A nanobody against a YjbQ family protein

The surface we are looking at belongs to a YjbQ family protein from a Chloroflexota bacterium. It takes in a strand near the N-terminus, the loop that follows and the face of a nearby helix, mixing small hydrophobic patches with charged side chains. Everything said here about binding, structures and outcomes alike, comes from computation and has not been measured.

The target sequence is: MTVRHEKITVPTTMREETIDITPRVKAAVTRAKVHEGFVAVTVAHTTAAVFVNENADPDVQKDLLTALERMVPRDAKYAHAEGNGPAHVKAVLVGNSVTLAIRNAEVELGTWQGLYFVELDGPRERTATITVIGD

The starting nanobody is: EVQLVESGGGLVQTGDSLRLSCAASGSDLSSSMTAWFRQAPGKQRELVARVDWKGIPSYADFAKVRFTISRDTAKQTVYLQMSSLRPEDTAVYYCAVFDVTGDYWGQGTQVTVSS

Predicted complex (target, then binder):
């Protein structure tokens, strides 16, 4: 059984944005030489997150950010002293990890799926960890 | 092994232009994410510009109008064209390549903009 960890840098330019990290995750699986197992992508940051969504129409990610803003408005009052309370809440709503199956040496993604990092309090130099486990 | 060497920095005056170059060896830039960062004395390193995995550029707010990132995949070189330089642009500029094998950083090139 193989267990491999890889830390990747995700450089962000905007307060909020999504970045397609699918190529880096697929390459980590290929490099690990795992044929059957799991890949997990985790974010240790409290104001960033990861998710799987449609990778064909970029407006889907724009709609996600718009909906998150409606649910957690930046201009409402929050108790967090640093002023980035909405980013913390949105990060929890999206989640800090994604796990995908590995089958036949490939990450199991549907035709329309991609894996994204979301920045919620940028710009920042962010990181994510890719963990590959299997045979 | 991926290696990055920056060049093109120097001392210039306010309003001048500079073109920074980053020669990359051991990486396929056509399938990498590339970026320029800068670090002024006493400050944290900050992203200047990025080209994502699809080849689409993005810029920090301070750079959107005055700077252009590009790459020449035949020469395996990343560029940062800087125009209308200001004293606040004074920093060490770093090239970075995020390819499928890992994250790679250059040693930096100094840009100094006098008033």
């Amino acid at each position: 059984m193989t267990v491999r960890h890889e830390k990747i840098t995700v450089p962000t330019t905007m307060r909020e944005e999504t970045i397609d990290i699918t190529p880096r995750v697929k390459a980590a699986v290929t490099r690990a030489k795992v044929h059957e197992g799991f890949v997990a992508v985790t974010v240790a940051h409290t104001t960033a997150a990861v998710f799987v969504n449609e990778n064909a129409d970029p407006d889907v990610q724009k709609d996600l950010l718009t909906a998150l803003e409606r649910m957690v408005p930046r201009d409402a009052k929050y108790a967090h002293a640093e002023g980035n309370g909405p980013a913390h809440v949105k990060a929890v709503l999206v989640g800090n990890s994604v796990t995908l199956a590995i089958r036949n040496a490939e990450v199991e993604l549907g035709t329309w799926q991609g894996l994204y990092f979301v920045e919620l309090d940028g710009p920042r130099e962010r990181t994510a960890t890719i963990t590959v486990i299997g045979d | 092994e991926v290696q990055l060497v920056e060049s093109g920095g120097g001392l210039v005056q306010t309003g001048d232009s500079l073109r920074l170059s980053c020669a990359a060896s051991g990486s396929d830039l056509s399938s990498s994410m590339t970026a320029w960062f800068r670090q002024a004395p006493g400050k944290q390193r900050e992203l200047v510009a990025r080209v994502d995995w699809k080849g689409i550029p993005s810029y920090a707010d301070f750079a959107k109008v005055r700077f252009t990132i590009s790459r020449d995949t035949a020469k395996q070189t990343v560029y940062l064209q800087m125009s209308s330089l200001r004293p606040e642009d004074t920093a060490v500029y770093y090239c970075a390549v995020f390819d499928v094998t890992g994250d790679y950083w250059g040693q930096g090139t100094q840009v100094t903009v006098s008033s």

Residues are numbered sequentially along each chain, without an antibody numbering scheme. In the starting model, the binder's CDR2 reaches target P11, T13 and E17 and the helix residues P23 and R24. CDR3 runs from target T9 across to R31, while CDR1 and the framework also rest on P11. Every candidate is built from the running best and compared with it. Changes are always to the binder.

1. We begin with R50Y and S58V in CDR2 and V100A in CDR3, which together rank far worse. Binder R50 normally forms a salt bridge with target E17 and a hydrogen bond to the P11 backbone. Tyrosine lacks the charge, valine cannot repeat the hydrogen bond from S58 to target T13, and alanine offers target A27 less surface. The candidate has no reliable placement, so we cannot tell which loss matters.

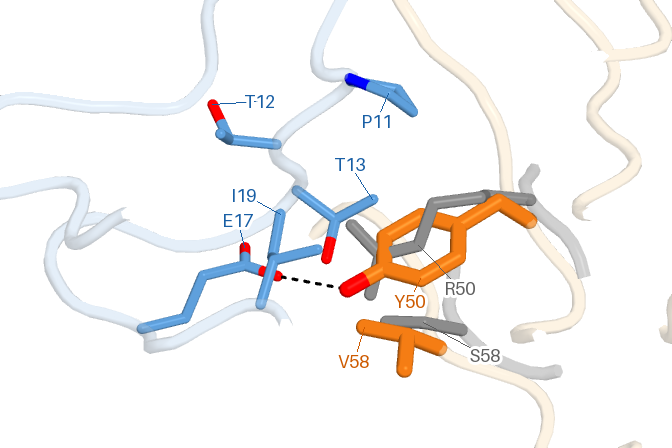
R50Y and S58V near target P11, T13 and E17, with old side chains gray, new ones orange and target residues blue. In every panel, a dashed line is a polar contact in that particular model; the text counts only contacts that most of the models share.

2. R50Y with G102R in CDR3 is predicted to be strongly deleterious, and the model settles on no binding mode. The salt bridge to target E17 is again impossible. Binder G102 only grazes target R24, so an arginine there could also bring crowding and charge repulsion.

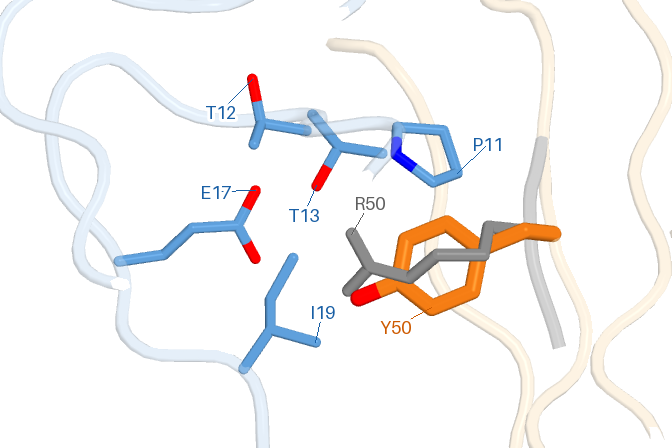
R50Y, laid onto the earlier design's pose, beside target P11, T13 and E17.

3. The next candidate combines Y59H in CDR2 with F98L and G102S in CDR3, and ranks far worse. Binder Y59 and G102 hardly reach the target, whereas F98 lies against target T9 and P11. Flat aromatic rings pair well with proline, which makes F98L a plausible cause, though there is no dependable structure to inspect.

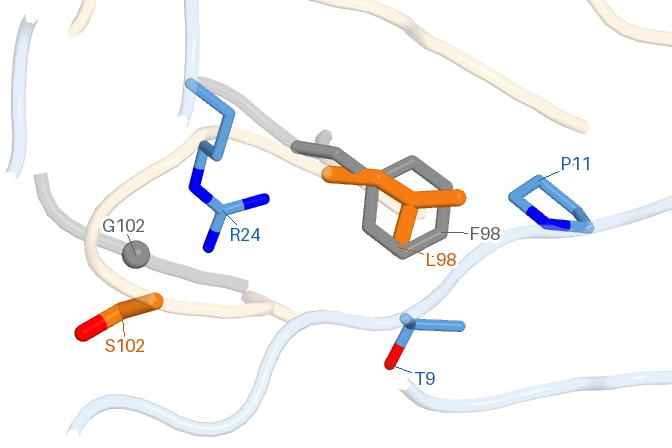
F98L and G102S, superposed on the earlier design's pose, with target T9, P11 and R24.

4. S32A and M33I in CDR1, together with S58G, are predicted to be highly deleterious. Binder S32 has no lasting contact, but M33 rests on target P11 and S58 on T13. Branched isoleucine may fit poorly where flexible methionine lies, and glycine leaves no side chain for T13. The new placement is too uncertain to check either idea.

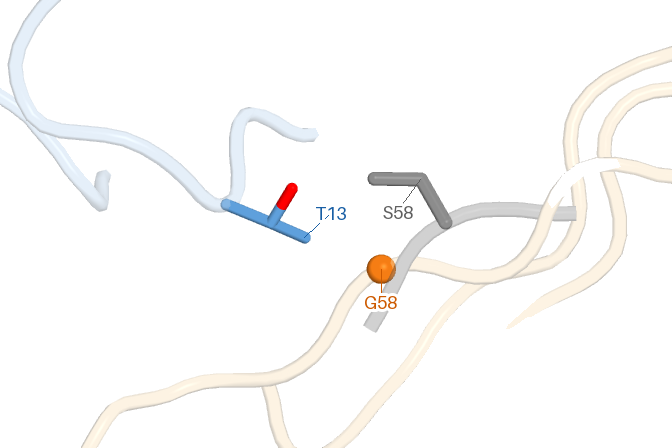
S58G next to target T13.

5. M33W, R50I and F98L rank far below the running best. All three original side chains touch target P11, so this candidate adds bulk, removes a charge and takes away a ring around a single proline. No credible complex emerges.

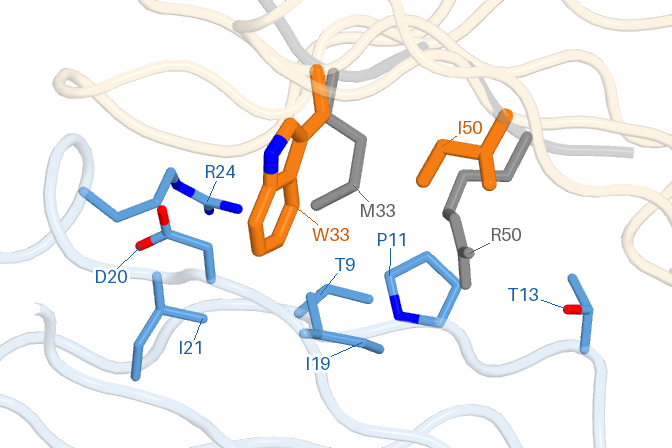
R50I and M33W among target T9, P11, T13, I19 and R24.

6. S58T with T101G in CDR3 ranks worse. Binder T58 still sits against target T13, but the hydrogen bond disappears even though threonine has a hydroxyl. Position 101 brushes target R31 both before and after. The extra methyl at 58 may be awkward, or glycine may loosen CDR3. The starting design remains the running best.

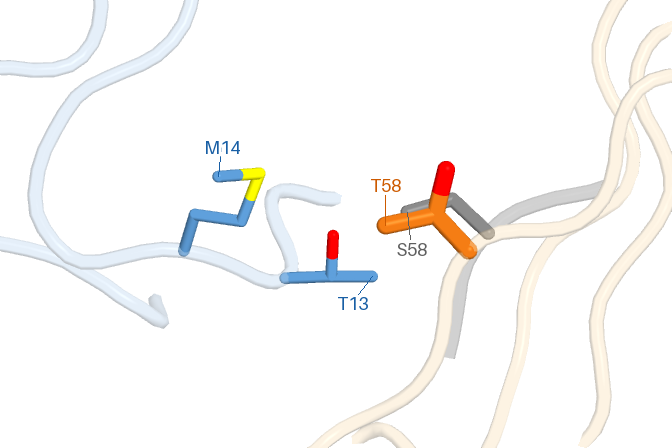
S58T beside target T13 and M14.

7. W53Y in CDR2, with F98Y and T101S, is predicted to be beneficial. Like the tryptophan, binder Y53 lies on target P23 and R24, and it adds contact with I21 and a hydrogen bond to R24. Its neighbor K54 now touches target D20. Binder Y98 keeps a ring on T9 and P11, and S101 stays at the margin. The visible gains cluster around position 53, although that does not isolate the cause. All three changes carry forward.

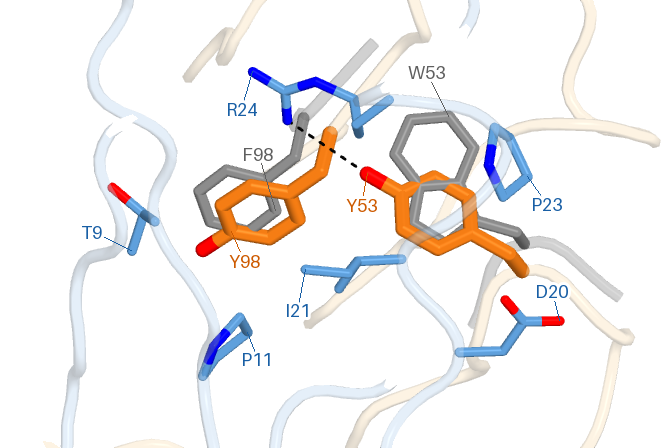
W53Y and F98Y with target T9, P11, I21, P23 and R24.

8. With S31L in CDR1, P57A in CDR2 and D99L in CDR3, the ranking falls sharply and no trustworthy pose remains. Binder S31 and P57 have no steady contacts, and D99 bonds to target R24 through its backbone, which leucine also has. The contacts do not explain this result, though altered loop shape might.

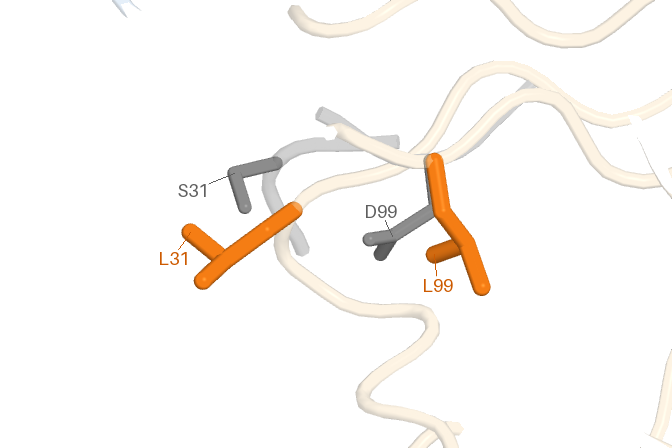
D99L and S31L, with no target residue close enough to be drawn.

9. R50L, Y53D and S101E are predicted to be strongly deleterious, leaving the binder's position unresolved. Leucine cannot pair with target E17, and aspartate removes the ring from P23 and R24. The binder also becomes more negative opposite target E17 and D20, which may outweigh any attraction to the helix's arginines.

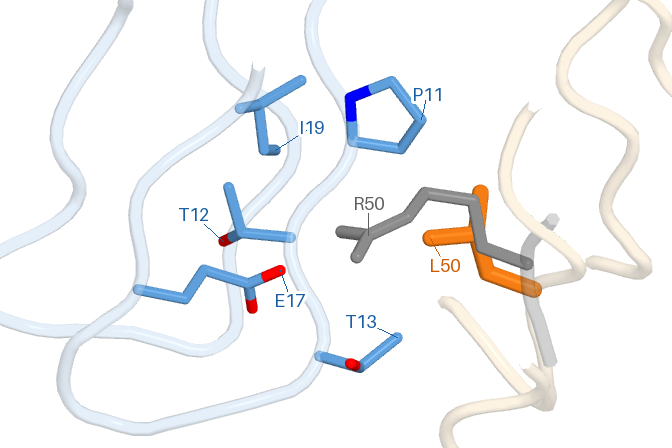
R50L facing target P11, E17 and I19.

10. Now R50Y, D99Y and V100D: this combination ranks far worse. Besides giving up the salt bridge to target E17, it adds a bulky ring near R24 and puts a charge where binder V100 covers the methyl group of target A27. Burying aspartate there would probably be costly, but the model gives no firm arrangement to confirm it.

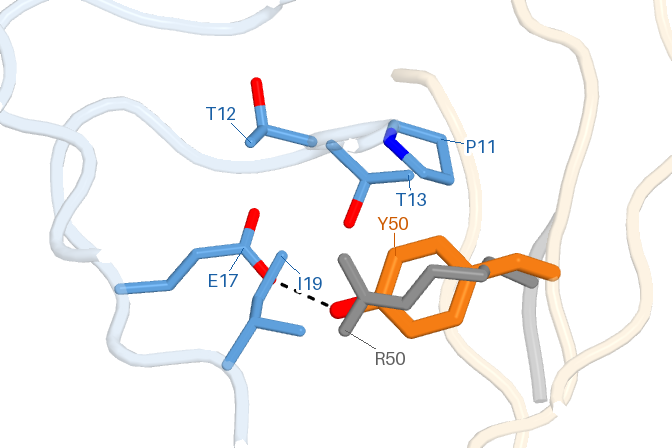
R50Y with target P11, T13, E17 and I19.

11. T34M in CDR1, S58A and the reversion Y98F rank better. Position 34 has no steady target contact either way. Binder A58 keeps touching target T13 without a hydrogen bond, so that bond is dispensable here, and its loss alone is a doubtful explanation for candidate 6. Binder F98 stays on T9 and P11 and gains a backbone hydrogen bond to R24.

The surroundings shift too. Binder Y53 gives up target I21 and its bond to R24, and instead touches and hydrogen-bonds to D20. Binder S31 reaches P23, while R50 stops packing against P11. No single change can take the credit, and this candidate becomes the running best.

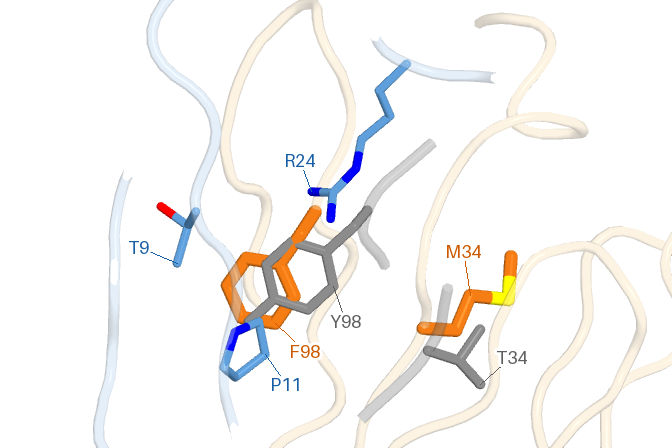
Y98F and T34M, shown with target T9, P11 and R24.

12. Y59R, F98M and D103Y in CDR3 are predicted to be very deleterious. Binder Y59 only skims target T13, but the other changes both affect T9: methionine replaces the ring over T9 and P11, and tyrosine replaces the carboxylate that hydrogen-bonds to T9. Either could account for the lack of a settled pose.

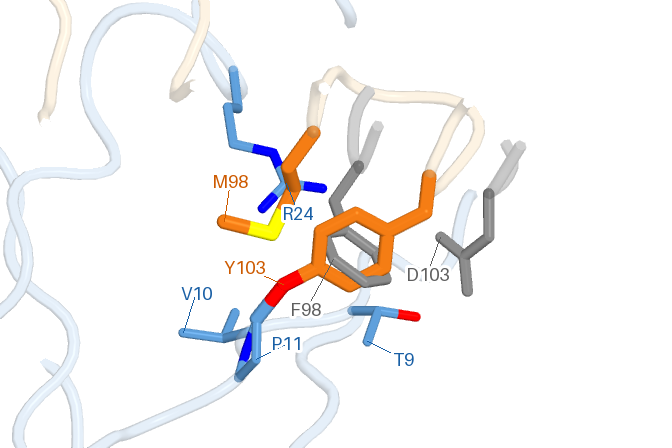
F98M and D103Y near target T9, V10, P11 and R24.

13. A candidate with F98L, S101Q and D103G also ranks far worse, with no dependable docking. Binder S101 is peripheral, just reaching target R31. The ring at 98 and the hydrogen bond from 103 are lost together again, suggesting that CDR3 needs its hold on this strand.

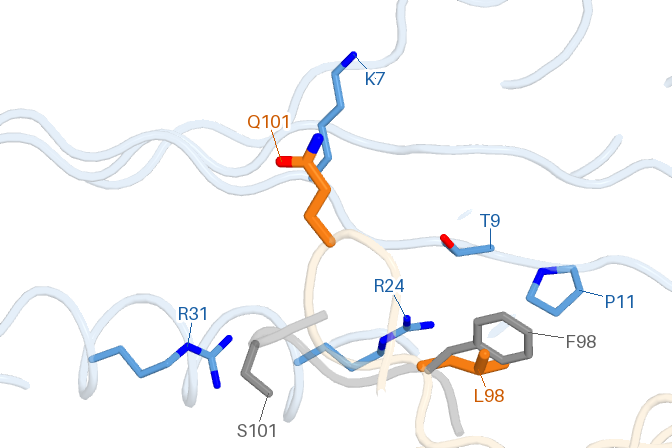
F98L and S101Q with target T9, P11, R24 and R31.

14. For Y53F, Y59Q and F98Q, the predicted effect is strongly deleterious. Binder F53 lacks the hydroxyl suited to bonding with target D20, and polar Q98 is a poor chemical match for P11. With the complex unresolved, we cannot separate these effects from the change at marginal position 59.

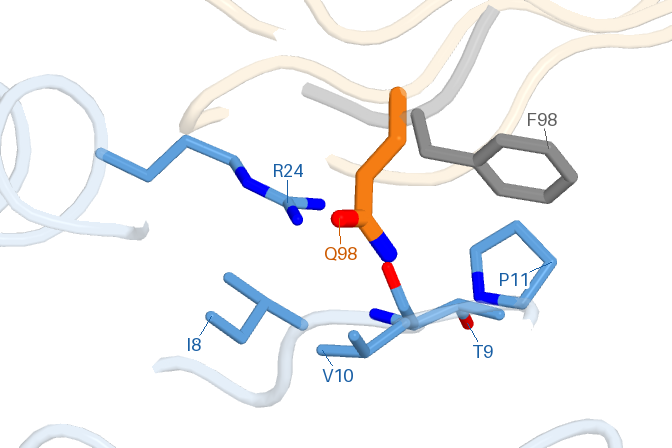
F98Q, placed on the earlier design's pose, with target T9, P11 and R24.

15. Y53H, A58G and Y59P, all in CDR2, rank far worse and yield no convincing placement. Histidine is shorter than tyrosine and may not span target P23 and D20. Glycine removes the methyl group against target T13, and proline next door may distort the binder's backbone.

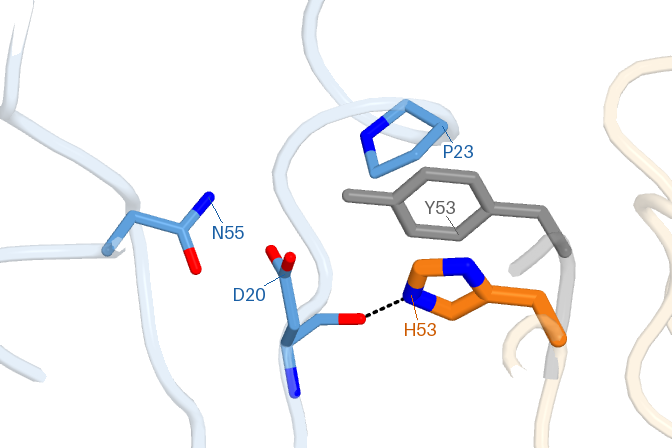
Y53H near target D20, P23 and N55.

16. M33L with D99L is predicted to be beneficial, and both changes are kept. Binder L33 holds on to target P11 and also reaches R24, so leucine seems to fit where isoleucine and tryptophan may not. Position 99 only grazes target I8 and R24, before and after. Binder K54 gains a hydrogen bond to the backbone of target N55, while framework R45 loses its salt bridge to target E125. Since D99L also appears in candidate 8, the trouble there probably comes from its companions or the different background.

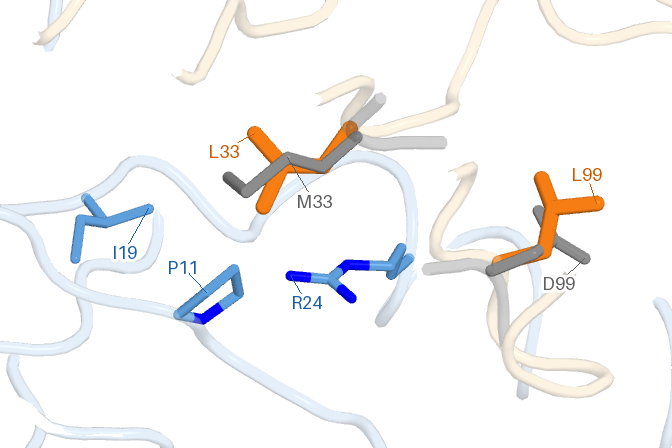
M33L and D99L with target P11, I19 and R24.

Candidate 16 is the best design overall. It ranks far better than the start, with a confidently predicted interface, and carries M33L, T34M, W53Y, S58A, D99L and T101S.

Its sequence is: EVQLVESGGGLVQTGDSLRLSCAASGSDLSSSLMAWFRQAPGKQRELVARVDYKGIPAYADFAKVRFTISRDTAKQTVYLQMSSLRPEDTAVYYCAVFLVSGDYWGQGTQVTVSS

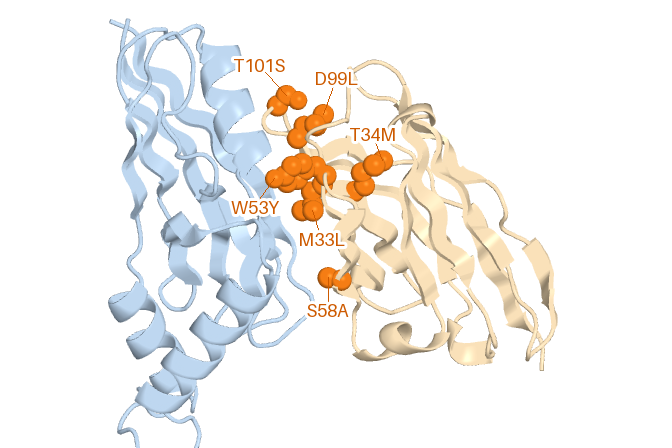
The whole final complex, with the target pale blue, the binder pale orange and side chains that differ from the start as orange spheres.

So what does this target want? The predictions favor hydrophobic cover over target P11, supplied by binder L33, framework L47 and an aromatic ring at 98, either phenylalanine or tyrosine. They favor polar partners around that patch: binder R50 for target E17 and the P11 backbone, D103 for T9, and Y53 and K54 for D20, with the tyrosine ring resting on P23. Small alanine at 58 suits target T13, and hydrophobic V100 sits among target I8, A27, A28 and R31.

The predictions disfavor replacing R50 or D103, removing the ring at 98, substituting Y53 with aspartate, phenylalanine or histidine, and putting glycine at 58. Every candidate that alters Y59 also fares badly, despite its faint contact. Because changes always come in groups, these are patterns across candidates, and no single residue is shown to be essential.